# Nanobody substitutions against a putative acetyltransferase

The target was a putative acetyltransferase from Hyphomicrobiales, possibly one domain of a larger protein. Its site combined helical surfaces with neighbouring strands and loops.

Target sequence: MSKVNIERARSADGAGIATIYLTATAKLGFLPRRHNAADMWHHFSTMPTQQETWVAKHNGRIAAFLAISAGRPNWIDHLYVHPSAQNKNLGALLLDQAKISAPHGFQLWTFRQNRGAQRFYRRHGLTIAERTDGRRNEEHLADLRYVWRPTKGL

Starting nanobody (VHH): QVQLQESGGGLVQPGGSLRLSCAASGDISGIVVMGWYRQAPGHQRELVAVKLADGSTYYTESVKGRFTISRDNARKMVYLQMNSLKPEDTAVYYCNAVKLVEEDDIPFVSDYWGQGTQVTVSS

Computed backbone of the complex, before any changes:
């Protein structure tokens, strides 16, 4: 009976989303902590009421989440998987949901130092559209903009 | 499985104080966040305060400076000290715990809720 379901997040999922965010980002090591952890927890706990958010659940329990916002193409603002589950295909399932939600394409930023995320995005058909030195982002870390485009034509 | 039981609610006059308690029992290993939410009639449940395992805290704006969340790890308790109570603090208060669990080699986040305790601030 164990299986993973991808669901539109509801306000009740906020605590789980915030907890995944904090545990996933703590493992990155290179990311400077610029905000109080509890303030960040609060911000992510309200995300389901603020923007399109999807969760991966197993037996009612949240293991990963995806946040999407408007753009040309749409933005993936967040795609996070609990660190212990990052090799369990949850990110791929959420990325499939992103392709359904944004069928004309989407884009995202990731830090250059996040080598695992880069490998994951390349494996799933995203390509680099832009590189920066990070002067404009809050973390002041070099980042990469990845883009996914649907396969054209029939 | 985690069970949460709130206590300490009641009727109090404006300006008064109450201390809510939440006892956690069962398999409490892996709890990484504890918090308090409240729900007034006709409103959605809202976050009041949260305390993370690293000791950091968040309070919703309307309670900052009046409410304090604290934790007693030895007794497996979390508390909400509520001072300078106002009629708008009237609600059912719920204890919440967020736990990391592992099933089929996949870690998941599971959250647990108490049954709630009524706080009534009458003017």
């Amino acid at each position: 009976m164990s299986k993973v379901n991808i669901e539109r997040a509801r306000s009740a999922d906020g605590a789980g989303i915030a907890t995944i965010y904090l545990t996933a980002t703590a493992k990155l090591g290179f990311l400077p902590r610029r905000h109080n952890a509890a303030d960040m927890w609060h911000h992510f706990s309200t995300m389901p009421t603020q923007q399109e958010t999807w969760v991966a659940k197993h037996n009612g329990r949240i293991a990963a989440f995806l946040a999407i916002s408007a753009g040309r193409p749409n933005w993936i603002d967040h795609l996070y998987v609990h660190p212990s589950a990052q090799n369990k295909n949850l990110g791929a399932l959420l990325l499939d949901q992103a392709k359904i939600s944004a069928p004309h394409g989407f884009q995202l930023w990731t830090f250059r130092q996040n080598r695992g995320a880069q490998r994951f995005y390349r494996r799933h058909g995203l390509t680099i559209a832009e590189r920066t030195d990070g002067r404009r982002n809050e973390e002041h870390l070099a980042d990469l903009r990845y883009v996914w485009r649907p396969t054209k034509g029939l | 499985q985690v069970q949460l039981q709130e206590s300490g609610g009641g009727l109090v006059q404006p300006g008064g104080s109450l201390r809510l308690s939440c006892a956690a029992s069962g398999d409490i290993s892996g709890i990484v966040v504890m918090g308090w939410y409240r729900q007034a009639p006709g409103h959605q449940r809202e976050l009041v305060a949260v305390k993370l395992a690293d000791g950091s805290t968040y309070y919703t704006e309307s309670v900052k400076g009046r409410f304090t969340i604290s934790r007693d790890n030895a007794r497996k308790m979390v508390y909400l000290q509520m001072n300078s109570l106002k009629p708008e603090d009237t609600a059912v208060y719920y204890c919440n715990a967020v736990k990391l669990v592992e099933e089929d080699d996949i870690p998941f986040v599971s959250d647990y809720w108490g049954q709630g305790t009524q706080v009534t601030v009458s003017s």

Structures and outcomes all came from computational prediction, not measurement. Numbering is sequential along each chain, rather than by an antibody scheme. Target residues are labelled as such, and all others belong to the nanobody. Each design was made from, and compared with, the best so far, called the template.

## The CDR3 and CDR2 contact surfaces

The first design carried P107Y, replacing a CDR3 proline that rested against target H82, S84 and A85. Predicted binding was reduced, and the complex could not be modelled reliably. Tyrosine may have been too bulky here, or the loop may have needed proline's rigidity.

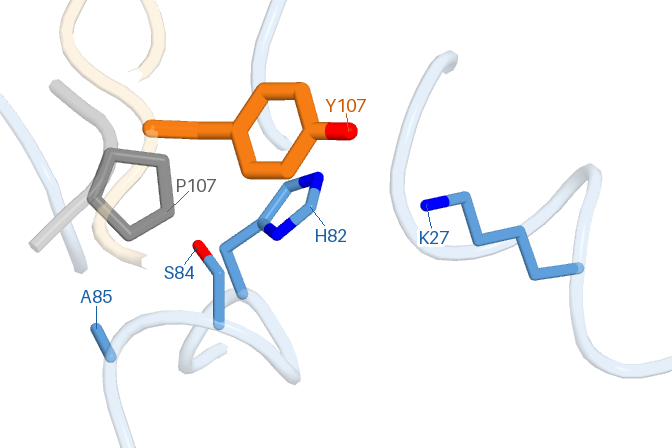
P107Y near target H82, S84 and A85, with the old side chain gray, the new one orange and target residues blue. The close-ups each come from a single predicted structure, whose polar contacts are dashed; only those that persist from model to model count as bonds in the text.

S56M and T57S were combined in CDR2, where S56 hydrogen-bonded to the backbone of target A38 and T57 grazed target N36 and A38. The pair reduced predicted binding and left the pose uncertain. Methionine lacks serine's hydroxyl, a plausible cost, although the substitutions were not separated.

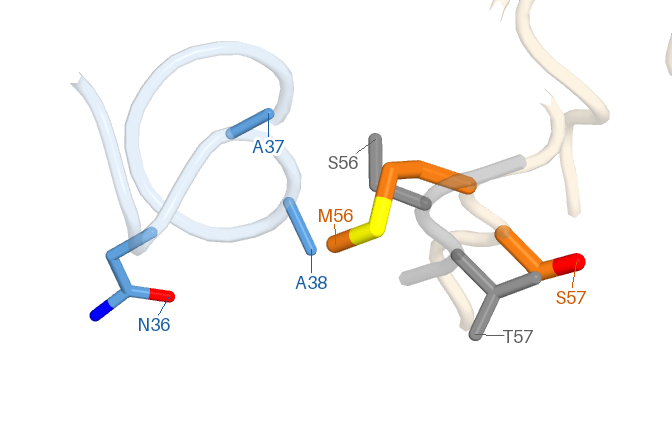
S56M and T57S beside target N36, A37 and A38.

D104G and F108P altered CDR3. D104 had hydrogen-bonded to target S2 and touched target H58, while F108 lay against target H58, R61 and A63. Predicted binding was reduced, with no dependable pose. Adding a flexible glycine and a constrained proline may have reshaped the loop, besides removing two contacting side chains.

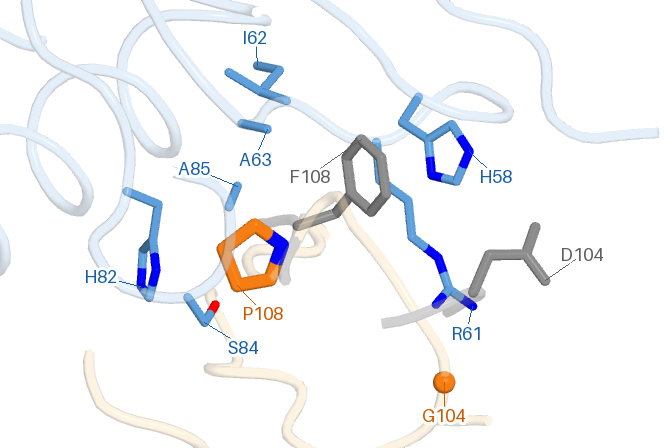
F108P and D104G, with target H58, R61, I62 and A63 among the residues drawn.

V98M replaced a CDR3 valine touching target T19, and F108T replaced the ring against target H58, R61 and A63. Predicted binding was greatly improved, and this design became the template. M98 reached target A15, while T108 stayed against target H58 and R61 and hydrogen-bonded to the arginine. D104 also gained a hydrogen bond to target H58, L100 met target T23, and Y58 met target W41. A small polar residue may have suited the polar strand surface better than phenylalanine, but neither substitution could be credited alone.

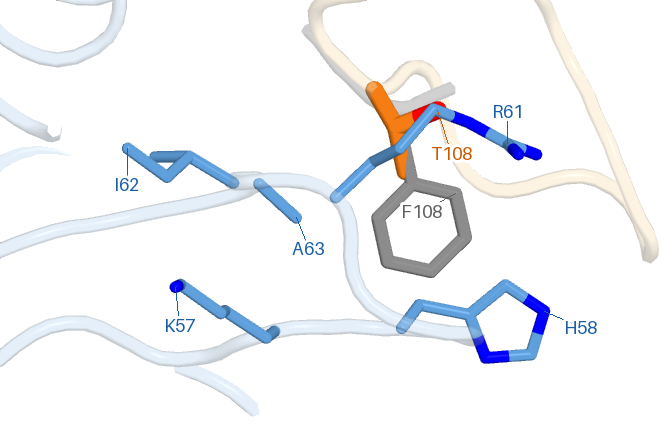
F108T beside target H58, R61, I62 and A63.

## The helical face around target W41

L52F and Y58R changed two CDR2 residues. L52 had touched target L22, A37 and W41, whereas Y58 contacted target A38, W41 and H42 and hydrogen-bonded to the histidine. Predicted binding was reduced. F52 added target A38, and D54 and S56 gained hydrogen bonds to the target backbone. However, R58 retained only its interactions with target H42, and V50 lost target W41. Poorer coverage of the tryptophan may have outweighed the gains.

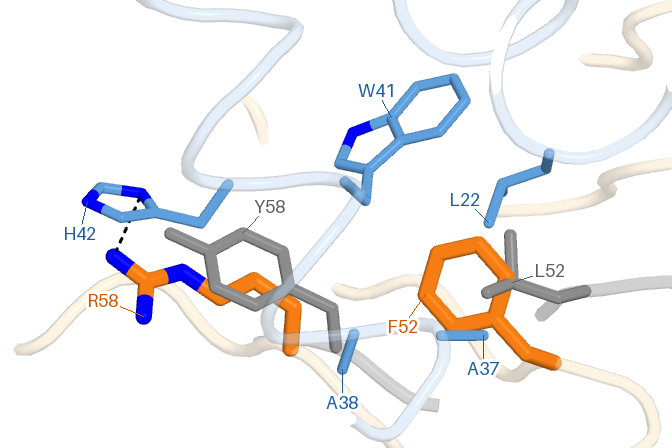
L52F and Y58R near target L22, A37, A38, W41 and H42.

L52F was next paired with I106G, which removed a CDR3 side chain lying against target H58 and K88. The reduction in predicted binding was large, and no reliable pose emerged. Glycine could have cost both hydrophobic contact and loop stiffness, though the phenylalanine may also have contributed.

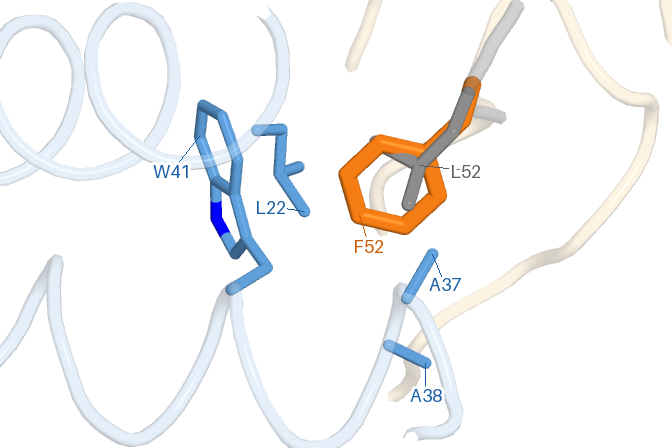
L52F near target L22, A37, A38 and W41.

Another design joined L52F to T57I, replacing the leucine beside target W41 and a threonine that only brushed target A38. Predicted binding was greatly reduced. Both new residues kept their predecessors' partners, so the contacts did not explain the loss. Phenylalanine was common to three unfavourable designs, but was never tested alone.

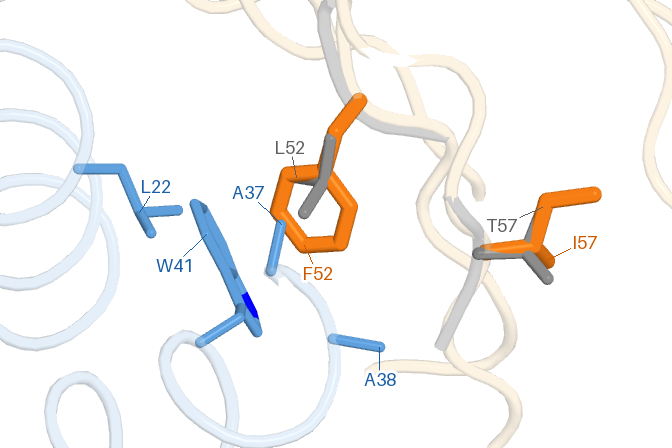
L52F and T57I near target L22, A37, A38 and W41.

## The strand region and flanking helices

V50S changed a CDR2 valine against target W41, while D104N removed the charge from an aspartate hydrogen-bonded to target S2 and H58. Together they greatly reduced predicted binding. Both positions still touched their partners, but N104 made neither hydrogen bond. Y58 also lost target W41, and E103 lost its hydrogen bond to target N59. Asparagine is a weaker acceptor than aspartate and serine is less hydrophobic than valine, so either could have mattered.

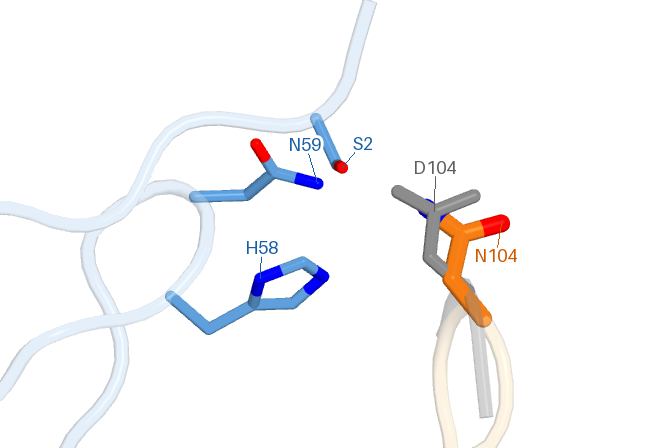
D104N beside target S2, H58 and N59.

D105N and V109Y were combined in CDR3. D105 had formed a salt bridge with target K88. V109 sat against target G16, T19 and I20, with a backbone-to-backbone hydrogen bond to target I62. Predicted binding was reduced. N105 lost the salt bridge. Y109 kept the backbone bond and added hydrogen bonds to target T23 and H82, but left target G16, while L100 lost target T23. The new bonds apparently did not compensate for the lost charge pair or the altered fit.

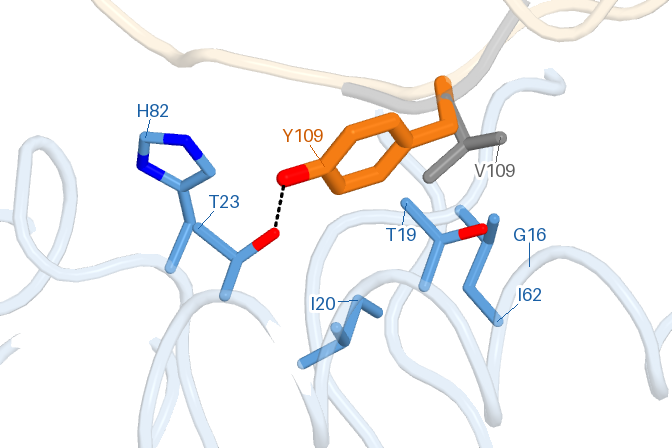
V109Y among target G16, T19, I20, T23, I62 and H82.

Y58L alone replaced the tyrosine that contacted target A38, W41 and H42 and hydrogen-bonded to the last. Predicted binding was sharply reduced, and the pose became uncertain. Leucine offers neither a flat ring nor a hydrogen-bonding group. Since arginine had kept the bond in an unfavourable design, both features may have been useful.

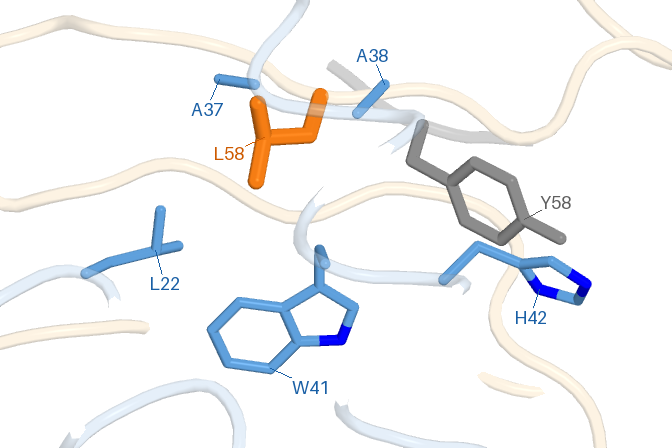
Y58L near target A38, W41 and H42.

M98Y, another single substitution, replaced the methionine touching target A15. Predicted binding was improved, making this the new template. Y98 kept target A15 and reached target W41, suggesting that a broad ring filled the space between these helices better. V32 gained target T19, and S56 hydrogen-bonded to the backbone of target A38. Among the contacts lost was the salt bridge from D105 to target K88, which therefore seemed dispensable.

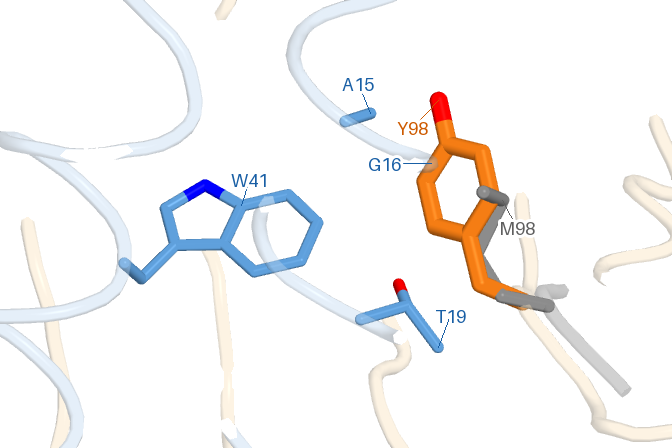
M98Y near target A15, G16, T19 and W41.

V33S replaced a CDR1 valine against target W41, and S110H replaced a CDR3 serine hydrogen-bonded to target R61. The pair improved predicted binding and was carried forward as the template. S33 only grazed the tryptophan, H110 lay against the arginine without the hydrogen bond, and L100 gained target T19. These contacts did not clearly explain the gain, though a smaller residue at 33 might have let the loops settle differently.

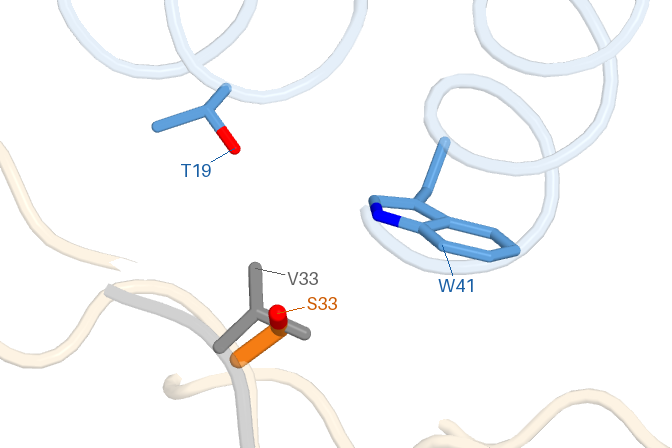
V33S near target T19 and W41.

## The rim at target A37 and the CDR3 contacts

V50L and S56V replaced the valine against target W41 and the serine that touched target N36 and bonded to the backbone of target A38. Predicted binding was greatly reduced. L50 still met the tryptophan, but V56 touched only target A37, and D54 lost its hydrogen bond to that residue's backbone. The loss of both polar anchors offered a likely explanation, although the larger leucine could also have shifted CDR2.

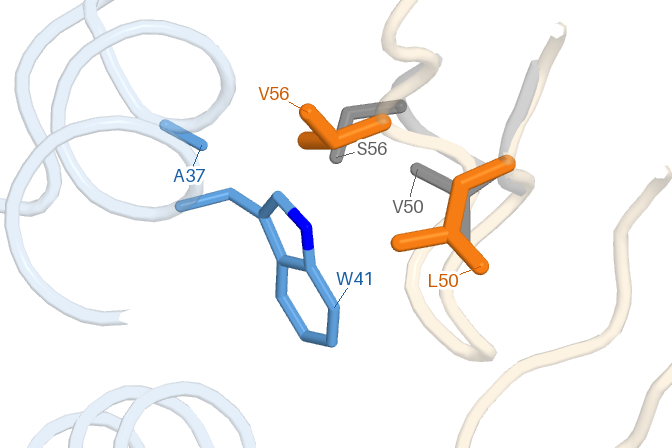
S56V and V50L near target A37 and W41, with the old binder laid onto the new pose.

V32Y and I106Y enlarged a CDR1 residue touching target T19 and L22 and a CDR3 residue touching target H58 and K88. The result was a large reduction in predicted binding. Y32 additionally reached target T23 and W41, and Y106 reached target V4 and L90. However, L52 lost target A38 and D54 lost target A37, suggesting that the added bulk displaced CDR2.

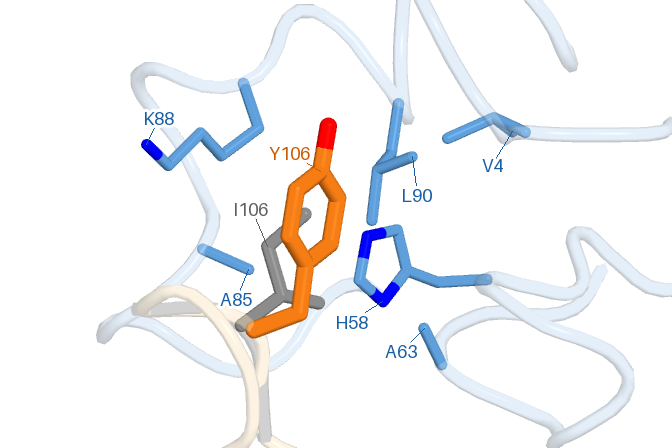
I106Y near target V4, H58, K88 and L90.

S56D alone changed the serine that contacted target N36 and A38 and bonded to the latter's backbone. Predicted binding was greatly reduced. D56 bonded to the backbone of target A37 instead, while D54 lost its bond and contact there. The two aspartates may have competed for one site. Like methionine and valine, aspartate probably could not reproduce the fit of serine's small hydroxyl group.

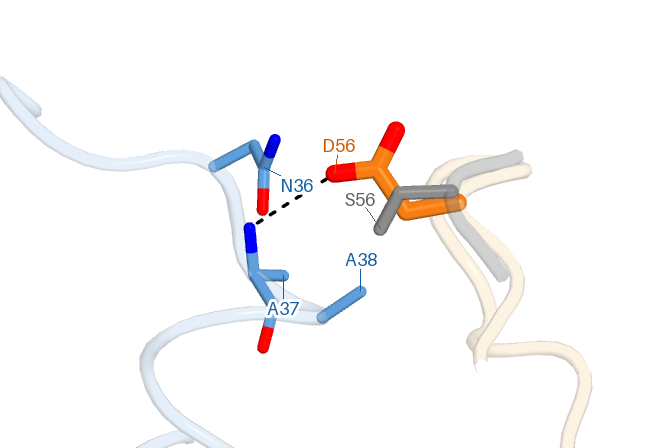
S56D beside target N36, A37 and A38.

Y58R was combined with V109L. The tyrosine now touched and hydrogen-bonded to target H42, while the valine nestled among target G16, T19, I20 and I62. Predicted binding was much reduced, with no trustworthy pose. Both the loss of the ring and crowding at 109 were consistent with earlier designs, but their effects could not be separated.

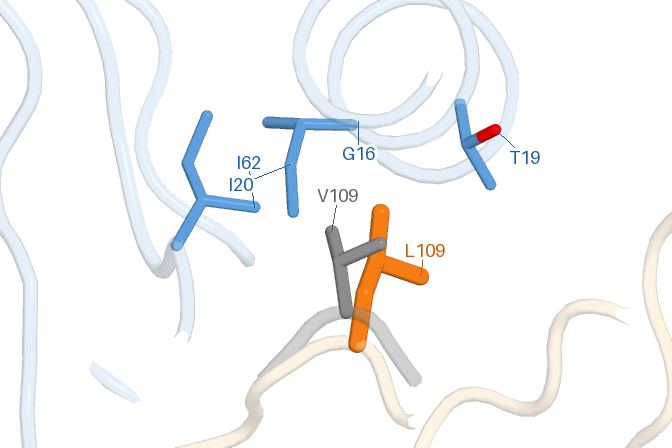
V109L among target G16, T19, I20 and I62.

Y98V and E103D shortened two CDR3 residues, the tyrosine touching target A15 and a glutamate with a backbone hydrogen bond to target H58. Predicted binding was greatly reduced. V98 touched target T19 instead, while D103 kept the backbone bond and added a hydrogen bond to target N59. D54 lost target A37 and S56 lost target N36. Removing the ring was a plausible cause, given its earlier benefit, though E103D was not tested alone.

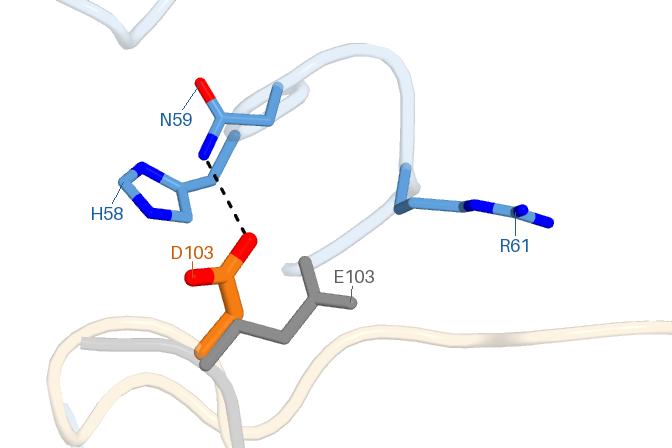
E103D beside target H58, N59 and R61.

## The complete interface

The best design was the template established by V33S and S110H, which also carried F108T and V98Y, the latter reached through methionine. Its predicted binding was greatly improved over the start, and its interface was modelled with confidence.

Final nanobody: QVQLQESGGGLVQPGGSLRLSCAASGDISGIVSMGWYRQAPGHQRELVAVKLADGSTYYTESVKGRFTISRDNARKMVYLQMNSLKPEDTAVYYCNAYKLVEEDDIPTVHDYWGQGTQVTVSS

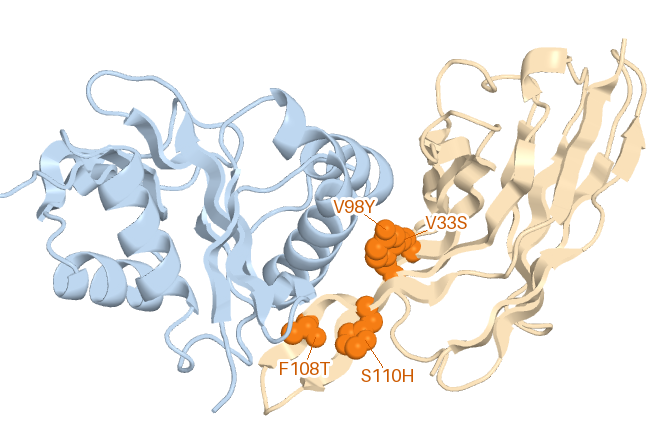
The final complex, with the target pale blue, the binder pale orange and side chains differing from the start as orange spheres.

On the helical face, the predictions favoured hydrophobic L47, V50 and L52 against target W41, with an aromatic residue at 98 beside target A15. They favoured a hydrogen-bonding tyrosine at 58 for target H42, and D54 with a small serine at 56 for the backbone of target A37 and A38. Single substitutions directly supported the choices at 56, 58 and 98, as well as proline at 107 against target H82, S84 and A85.

Along the strands, the predictions favoured D104 bonded to target S2 and H58, I106 against target H58 and K88, and a compact V109 paired by its backbone with target I62. T108, H110 and a salt bridge from D111 surrounded target R61. The evidence for 104, 106 and 108 to 110 came only from paired substitutions, and D111 was never varied.

The predictions disfavoured designs with glycine at 104 or 106, or larger side chains at 32, 52, 107 or 109. Extra contacts were generally not favoured when they came at the expense of CDR2's hydrogen bonds to the target backbone.